# Design review: a minibinder against a bacterial lumazine-binding protein

The target is a bacterial lumazine-binding protein, or possibly one domain of it. Its site combines a helix, several strands and nearby loops, with aromatic and aliphatic side chains bordered by polar and acidic ones.

Target sequence: MTNTTYVQEYHAIVEVLSKYNEGGKKADSTIMRPAFSSQATIFGVDVDNKLTGGPIQGLFDVIDNVFHPSPEAKAAIARIDIVGTAASARIDTDDISGFRFTDFFNLLKVEGKWTVVSKIYHTHPSA

Starting binder, 63 residues: QLDLNFKYTDPALQREHEAIVATMRRVLRRRDSGGAGAFSDSTLAFMLNFLRQALIRLKRRSQ

Predicted starting complex, target first:
Amino acid sequence: MTNTTYVQEYHAIVEVLSKYNEGGKKADSTIMRPAFSSQATIFGVDVDNKLTGGPIQGLFDVIDNVFHPSPEAKAAIARIDIVGTAASARIDTDDISGFRFTDFFNLLKVEGKWTVVSKIYHTHPSA
Amino acid sequence: QLDLNFKYTDPALQREHEAIVATMRRVLRRRDSGGAGAFSDSTLAFMLNFLRQALIRLKRRSQ
Repeated sequence: MTNTTYVQEYHAIVEVLSKYNEGGKKADSTIMRPAFSSQATIFGVDVDNKLTGGPIQGLFDVIDNVFHPSPEAKAAIARIDIVGTAASARIDTDDISGFRFTDFFNLLKVEGKWTVVSKIYHTHPSA
Repeated sequence: QLDLNFKYTDPALQREHEAIVATMRRVLRRRDSGGAGAFSDSTLAFMLNFLRQALIRLKRRSQ
């Protein structure tokens, strides 16, 4: 068994998060689905300040039914923290289907593979 | 507060408004289809929240 370095883990997590970014940009959940555990959740606060979300399939349905391809979307991975088999990350995204988001991800390394198990998000108001 | 029947004088804004409303109606019709393709209530609410935000954002741009 080979021990991995922080740099190797960091780039593995960036690769996983890139699937989320690309899937959102192309409005195609099949691109982002491999980044997520089937048991993952997504939650945010709705326009009435109430909790919204549930199983990760809701994200995939929003991507496929509500979003549209956004070639001008830009994403920045603002932070990645890694401790052992656990990690957290922040992505800020501009111009994705008319929205701006900040996403917080929790990841676990399960059977040698980093996977998102939780996403919470904030939808920024219009400029 | 959100008015689905609102009319914009700017044709581009009116087209965006109509596209958002059409998407809302389409996802609501799939709720009613039943079977394996139907959206759960929580998934529907989740999608409608983003569509409501899109309407709010469009209205702000018009002002």

The binder meets the site mainly through its second helix. Binder Phe46, Met47 and Phe50 gather around target Val62, while binder Arg52 forms a salt bridge with target Asp48.

All structures here are computed, and each effect reflects a prediction model's interface score rather than a measurement. Every round edits the incumbent, the best design so far.

## The periphery

Round 1 makes p.Phe6Tyr/p.Gly37Asp, and predicted affinity is about the same. Both positions lie in binder loops, and neither has a steady target contact before or after. Binder Arg57 gains a hydrogen bond to the backbone of target His124, to no evident benefit. The starting design remains the incumbent.

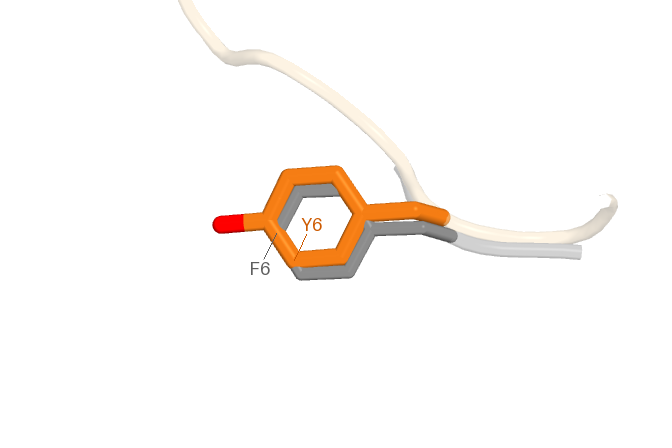
The p.Phe6Tyr edit, old side chain gray and new orange, with no target residue (blue in other close-ups) near enough to draw. Throughout, dashed lines are the polar contacts of just the one model drawn; a bond that most other predictions lack is treated as absent in the text.

Round 2, p.Ile56Met/p.Arg60Tyr, is predicted to be harmless but brings no gain. Near the end of the second helix, Met56 rests on target Val47 as isoleucine does, one hydrophobic side chain standing in for another. Tyr60 lies against target Ser126, which the arginine only grazes. Neither edit is kept.

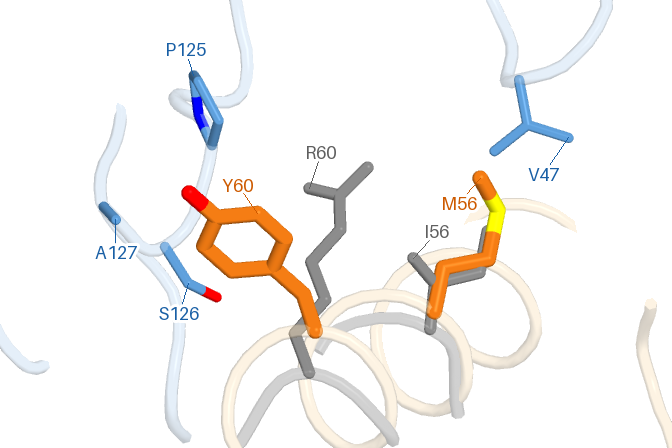
The p.Ile56Met/p.Arg60Tyr edits beside target Val47, Pro125, Ser126 and Ala127.

In round 3, p.Phe39Asn ties with the incumbent by the score and is set aside. This binder loop residue trades target Asp61 for Pro55, and binder Thr43 moves from target Asp61 to Gln57 and Gly58. Binder Arg30 and Met47 lose their contacts with target Asn65 and Val66, respectively. The shifted pose may make up for the missing ring.

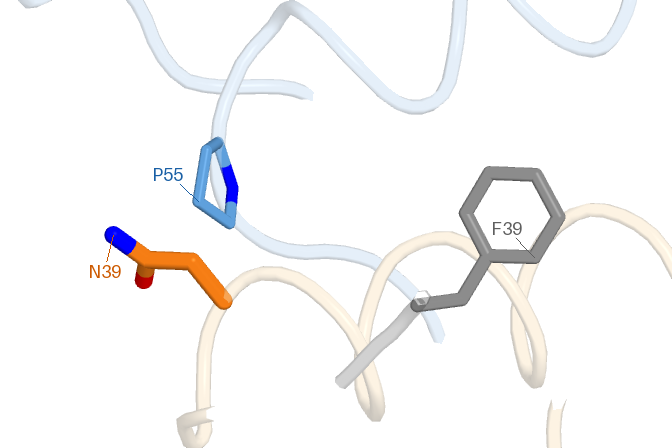
The p.Phe39Asn edit near target Pro55, with the old binder laid onto the new pose.

## The aromatic patch and the target helix

Round 4 tries p.Phe50Arg, and predicted affinity is far lower. From the middle of the second helix, Phe50 nestles against target Val62, Phe99, Phe101 and Tyr121. Arginine still reaches the aromatic residues and hydrogen-bonds to target Thr123, but loses Val62, while binder Arg30 and Gln53 lose hydrogen bonds. The likely cost is burying a charge in a hydrophobic patch. Phe50 stays.

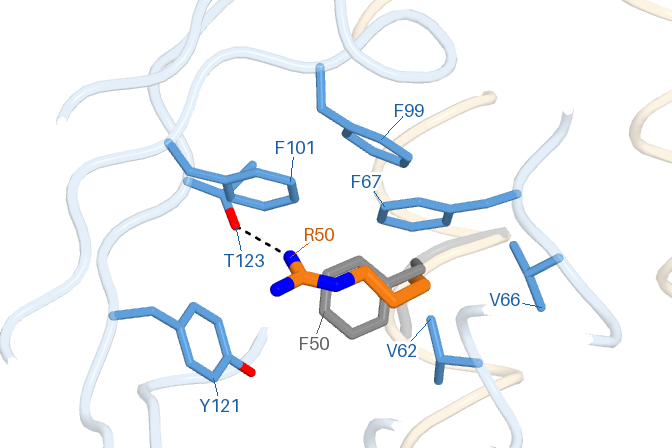
The p.Phe50Arg edit among target residues including Val62, Phe99, Phe101, Tyr121 and Thr123.

Round 5 tries p.Phe50Val, which is predicted to diminish binding and is dropped. Valine touches target Val66 and Phe99 but falls short of Val62, Phe101 and Tyr121. Binder Phe46 also comes away from target Thr52 and Gly53. Valine is suitably nonpolar, but probably too small to fill this space.

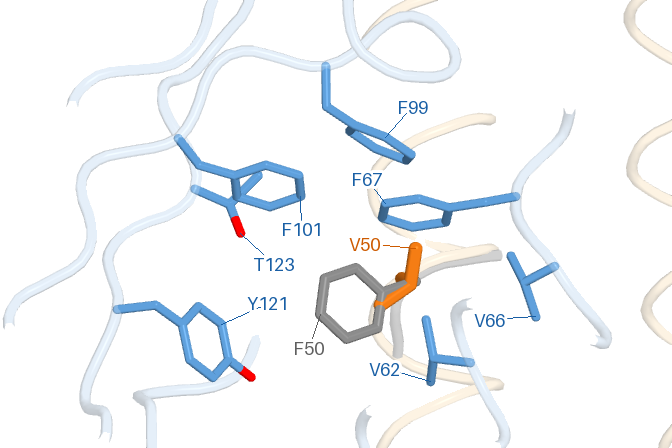
The p.Phe50Val edit among target residues including Val62, Val66, Phe99, Phe101 and Tyr121.

Round 6 makes p.Thr43Ser, and predicted affinity is higher. Early in the second helix, threonine simply leans on target Asp61, whereas serine keeps that contact and adds a hydrogen bond. Removing the methyl group plausibly frees the hydroxyl to face the carboxylate. Binder Phe39 also gains target Asn65, and binder Gln53 swaps its hydrogen bond to target Thr123 for contact with Phe99. This variant becomes the incumbent.

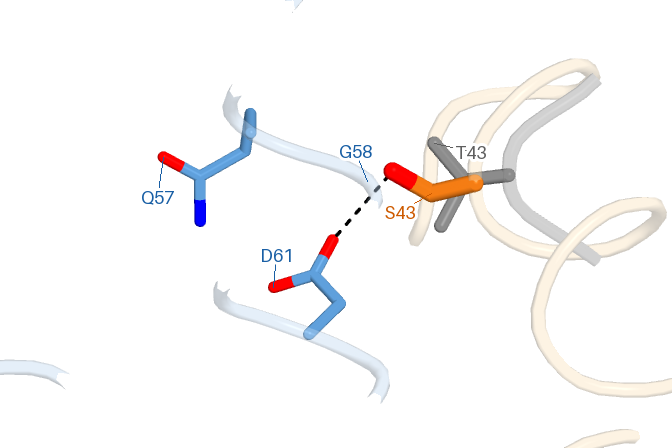
The p.Thr43Ser edit with target Gln57, Gly58 and Asp61.

The pair in round 7, p.Met47Ala/p.Leu51His, is far inferior by the score and is discarded. Binder Met47 stretches across Asp61, Val62, Asn65 and Val66 of the target helix, a surface alanine scarcely reaches. His51 keeps leucine's contact with target Val66 but is more polar. Binder Ser43 also loses target Asp61. Lost packing is a likely cause, though the blame cannot be divided between the edits.

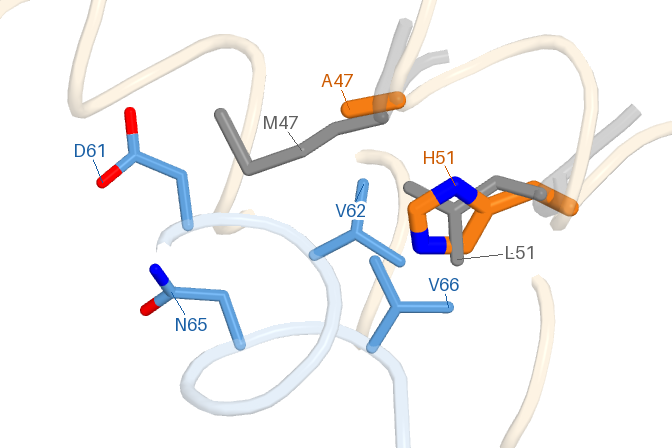
The p.Met47Ala/p.Leu51His edits facing target Asp61, Val62, Asn65 and Val66.

In round 8, p.Met47Phe is predicted to be very harmful. The ring touches the same target residues as methionine, yet binder Ser43 parts from target Asp61 and binder Phe39 from target Asn65. A rigid, bulky ring may prop the helices apart where a flexible chain lets them close. The incumbent keeps Met47.

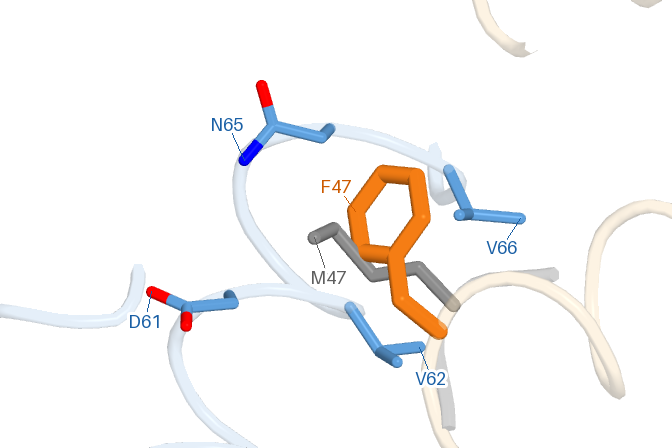
The p.Met47Phe edit against target Asp61, Val62, Asn65 and Val66.

## The polar rim

Round 9, p.Asn49Asp, leaves predicted affinity essentially unchanged and is not adopted. Both side chains sit on the second helix against target Asp46. Aspartate brings a like charge close to that residue but also hydrogen-bonds to the backbone of target Val47, and the two effects may cancel.

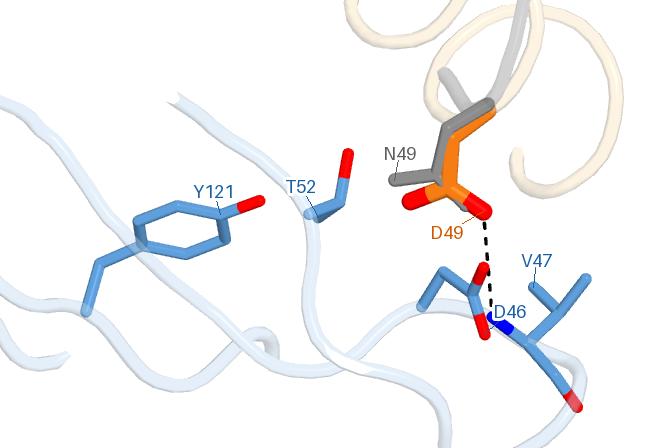
The p.Asn49Asp edit with target Asp46, Val47, Thr52 and Tyr121.

In round 10, p.Arg30Thr is predicted to be harmless. This position in the binder's first helix gives up its hydrogen bond to target Asn65, while binder Arg26 forms one to the backbone of the same residue. Either the original bond matters little or its replacement suffices. The incumbent stands.

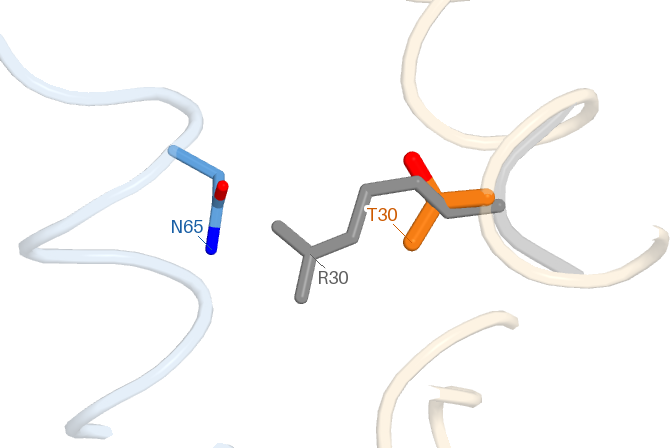
The p.Arg30Thr edit near target Asn65.

With p.Phe39Arg in round 11, predicted affinity is lower. The loop phenylalanine covers target Asp61 and Asn65, whereas arginine lies against target Gln57 and forms no salt bridge with Asp61. Binder Ser43 also loses its packing against that aspartate, so the ring may help seat this end of the helix. Phe39 is retained.

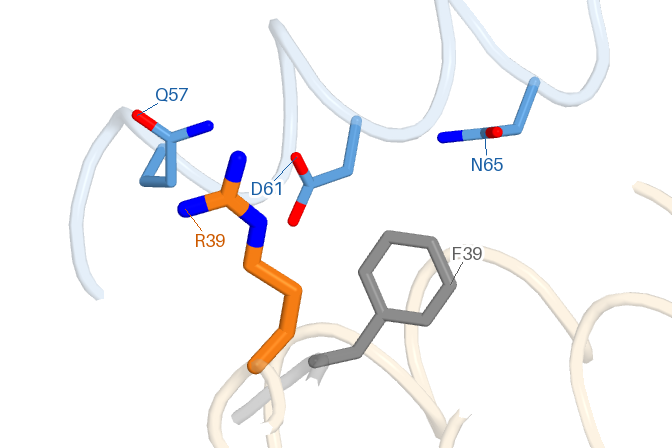
The p.Phe39Arg edit with target Gln57, Asp61 and Asn65.

## The strand face

Round 12 combines p.Phe46Leu/p.Phe50Ile and is level with the incumbent by the score. In the second helix, Leu46 keeps target Thr52, Gly53, Gly58 and Tyr121 but loses Ile42 and Val62. Ile50 holds target Phe99 and Phe101 and adds Val66, giving up Val62, Phe67 and Tyr121. Binder Ala54 now reaches target Phe99. The core appears able to repack around these aliphatic residues, although one edit could mask the other. The pair is not kept.

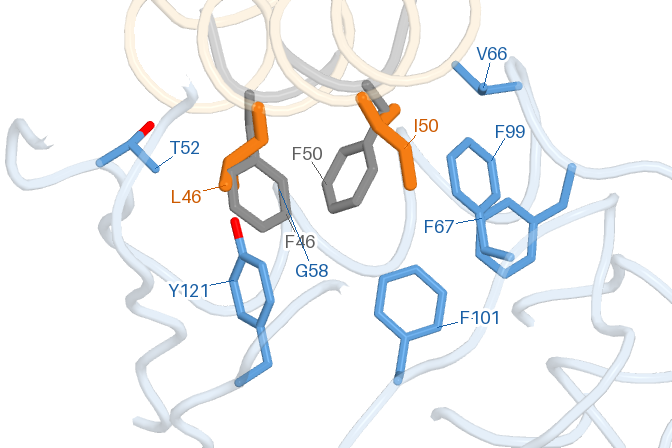
The p.Phe46Leu/p.Phe50Ile edits among target residues including Thr52, Val66, Phe99, Phe101 and Tyr121.

Predicted affinity hardly moves in round 13, with p.Gln1Val/p.Gln53Arg. The binder's first residue has no steady partner either way. On the second helix, Arg53 retains glutamine's contacts with target Val47 and Phe99, adding Thr123 and a hydrogen bond to the Val45 backbone. The contacts do not explain the lack of gain, and neither edit goes forward.

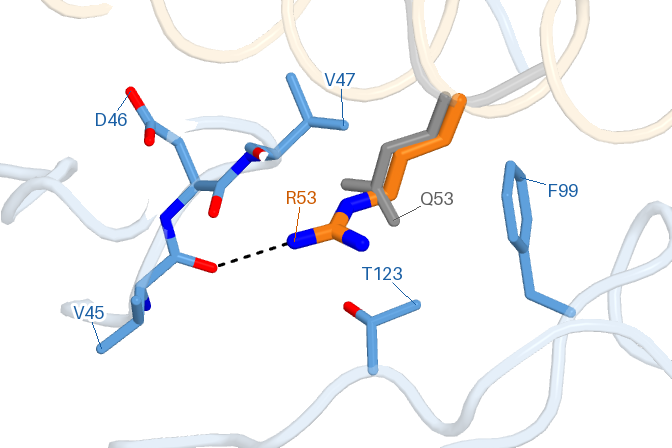
The p.Gln53Arg edit with target Val45, Asp46, Val47, Phe99 and Thr123.

Round 14 combines p.Phe46Leu/p.Asn49Asp and is predicted to boost binding. Leu46 again lies against target Thr52, Gly53, Gly58 and Tyr121, releasing Ile42 and Val62. Asp49 bonds to the backbone of target Val47 despite the nearby charge of target Asp46. Since p.Asn49Asp alone is neutral, leucine probably contributes, perhaps by fitting more easily against the glycines. It is never tested alone, however, and may need the aspartate. Both edits enter the incumbent.

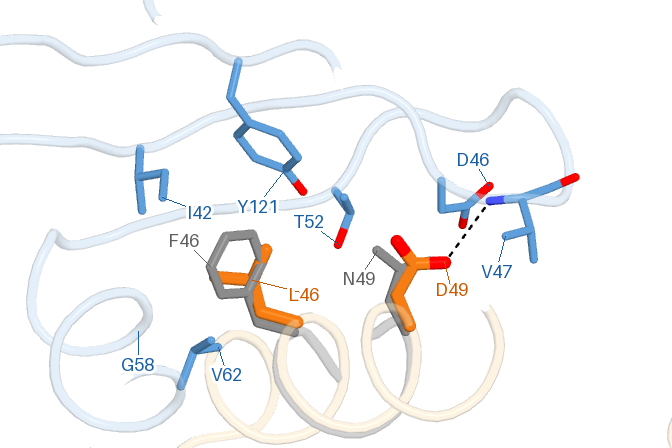
The p.Phe46Leu/p.Asn49Asp edits with target Ile42, Asp46, Val47, Thr52, Gly58, Val62 and Tyr121.

## The helix ends and binder loops

Round 15 makes p.Leu44Thr, which is superior by the score and is carried forward. Neither side chain at this position early in the second helix has a steady target contact, so the contacts do not explain the result. An effect on the binder's own shape is possible.

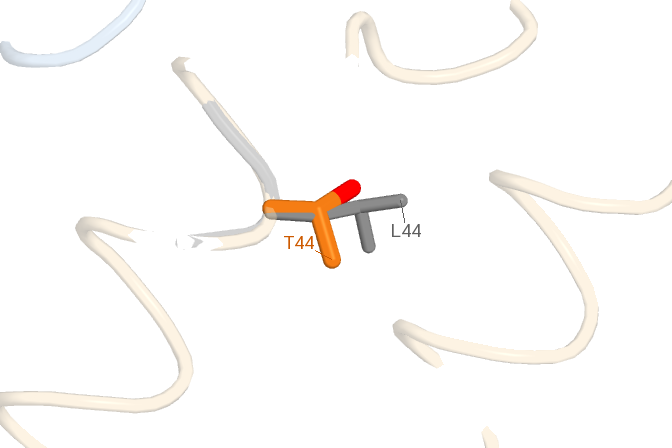
The p.Leu44Thr edit, with no target residue close enough to draw.

In round 16, p.Ser42Glu is predicted to neither boost nor diminish binding. At the start of the second helix, serine only brushes target Gly53, Gly54 and Pro55. The longer glutamate settles against Gly53 and Pro55, but these offer no opposite charge, which may be why it adds nothing. Ser42 stays.

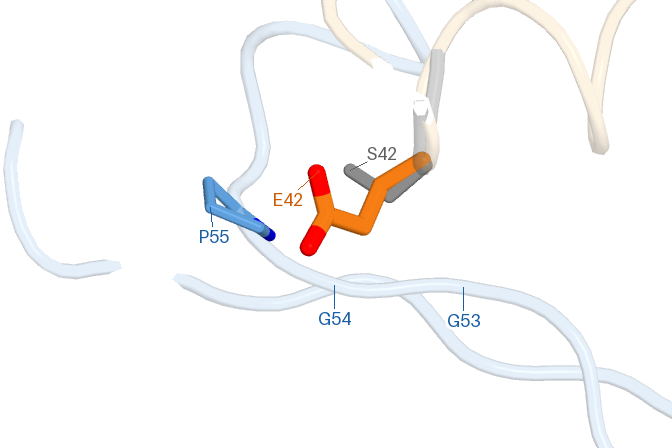
The p.Ser42Glu edit beside target Gly53, Gly54 and Pro55.

Round 17, p.Arg57Met, gives much the same predicted affinity and is not retained. Late in the second helix, methionine preserves contact with target Phe99 and Ser126 but lacks arginine's hydrogen bond to the backbone of target His124. Binder Leu46 meanwhile shifts from target Thr52 and Gly53 to Ile42 and Val62. The charge and hydrogen bond seem dispensable here.

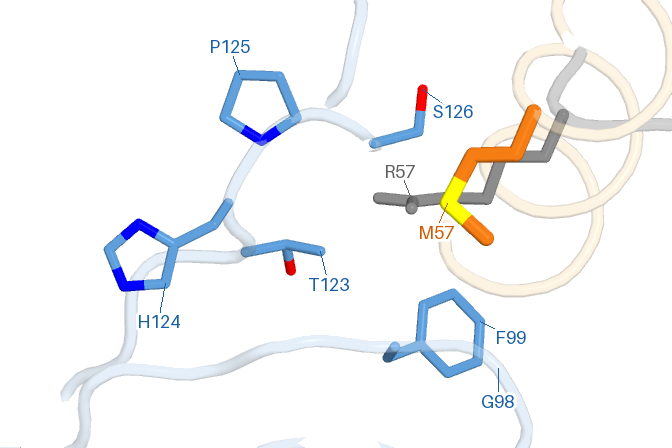
The p.Arg57Met edit near target residues including Gly98, Phe99, His124 and Ser126.

In round 18, p.Gln1Pro is predicted to be harmless. Neither residue at the binder's N-terminus engages the target steadily, which fits the lack of effect. The incumbent is unchanged.

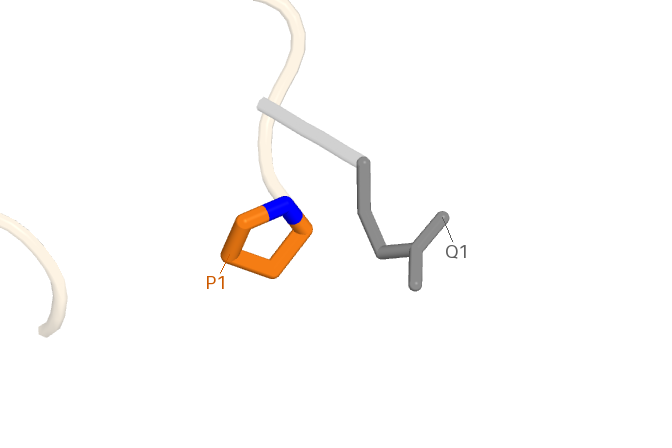
The p.Gln1Pro edit, with no target residue within drawing range.

Round 19 makes p.Phe39Gly, which is inferior by the score and is rejected. Glycine loses the loop's contacts with target Asp61 and Asn65. New contacts elsewhere, including a hydrogen bond from binder Ser43 to the backbone of target Gly58, do not compensate. Lost packing and a looser loop are plausible causes. Asparagine is tolerated here in round 3, but on the starting design and with an alternative contact.

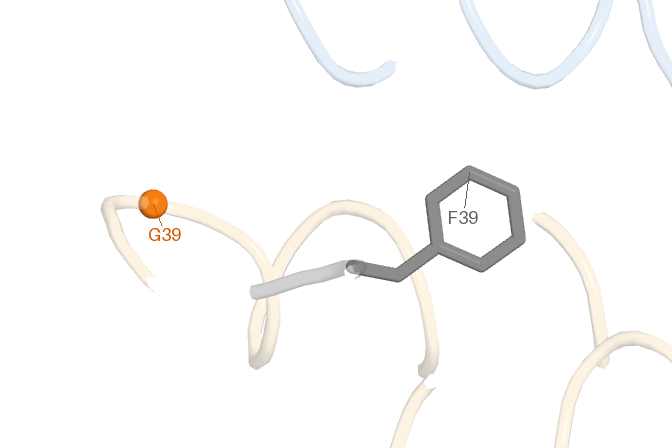
The p.Phe39Gly edit, with the old binder laid onto the new pose and no target residue near enough to draw.

## The whole interface

The best design is the incumbent from round 15, carrying p.Thr43Ser/p.Leu44Thr/p.Phe46Leu/p.Asn49Asp. Its predicted affinity is far higher than that of the start, and its interface is modelled with confidence.

Final sequence: QLDLNFKYTDPALQREHEAIVATMRRVLRRRDSGGAGAFSDSSTALMLDFLRQALIRLKRRSQ

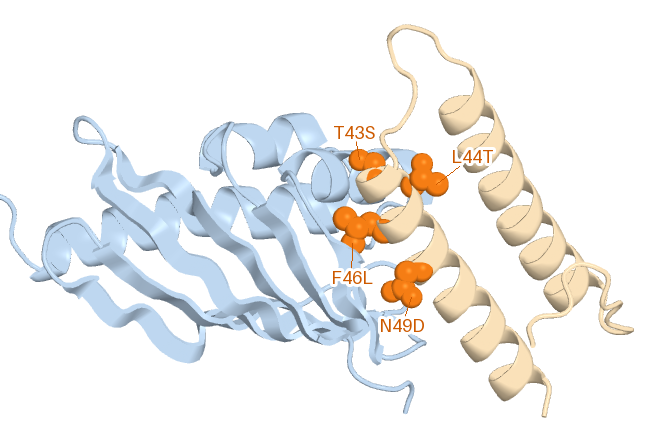
The final complex, target pale blue and binder pale orange, with side chains that differ from the start as orange spheres.

The predictions favor a helix whose positions 46, 47 and 50 form a hydrophobic core. Binder position 50 needs a sizeable nonpolar side chain against target Phe99 and Phe101: phenylalanine serves, as does isoleucine alongside Leu46. Position 47 favors flexible methionine across the target helix, with binder Leu51 beside it on target Val66. Position 46 does best as leucine, paired with binder Asp49.

Around that core, the predictions favor a small hydrogen-bond donor, serine, at binder position 43 facing target Asp61, along with phenylalanine at 39 and, for unclear reasons, threonine at 44. Binder positions 30, 42, 53, 56, 57 and 60 accept the substitutions tried without benefit. The binder choices to avoid are arginine or valine at 50, phenylalanine at 47, Ala47 together with His51, and arginine or glycine at 39.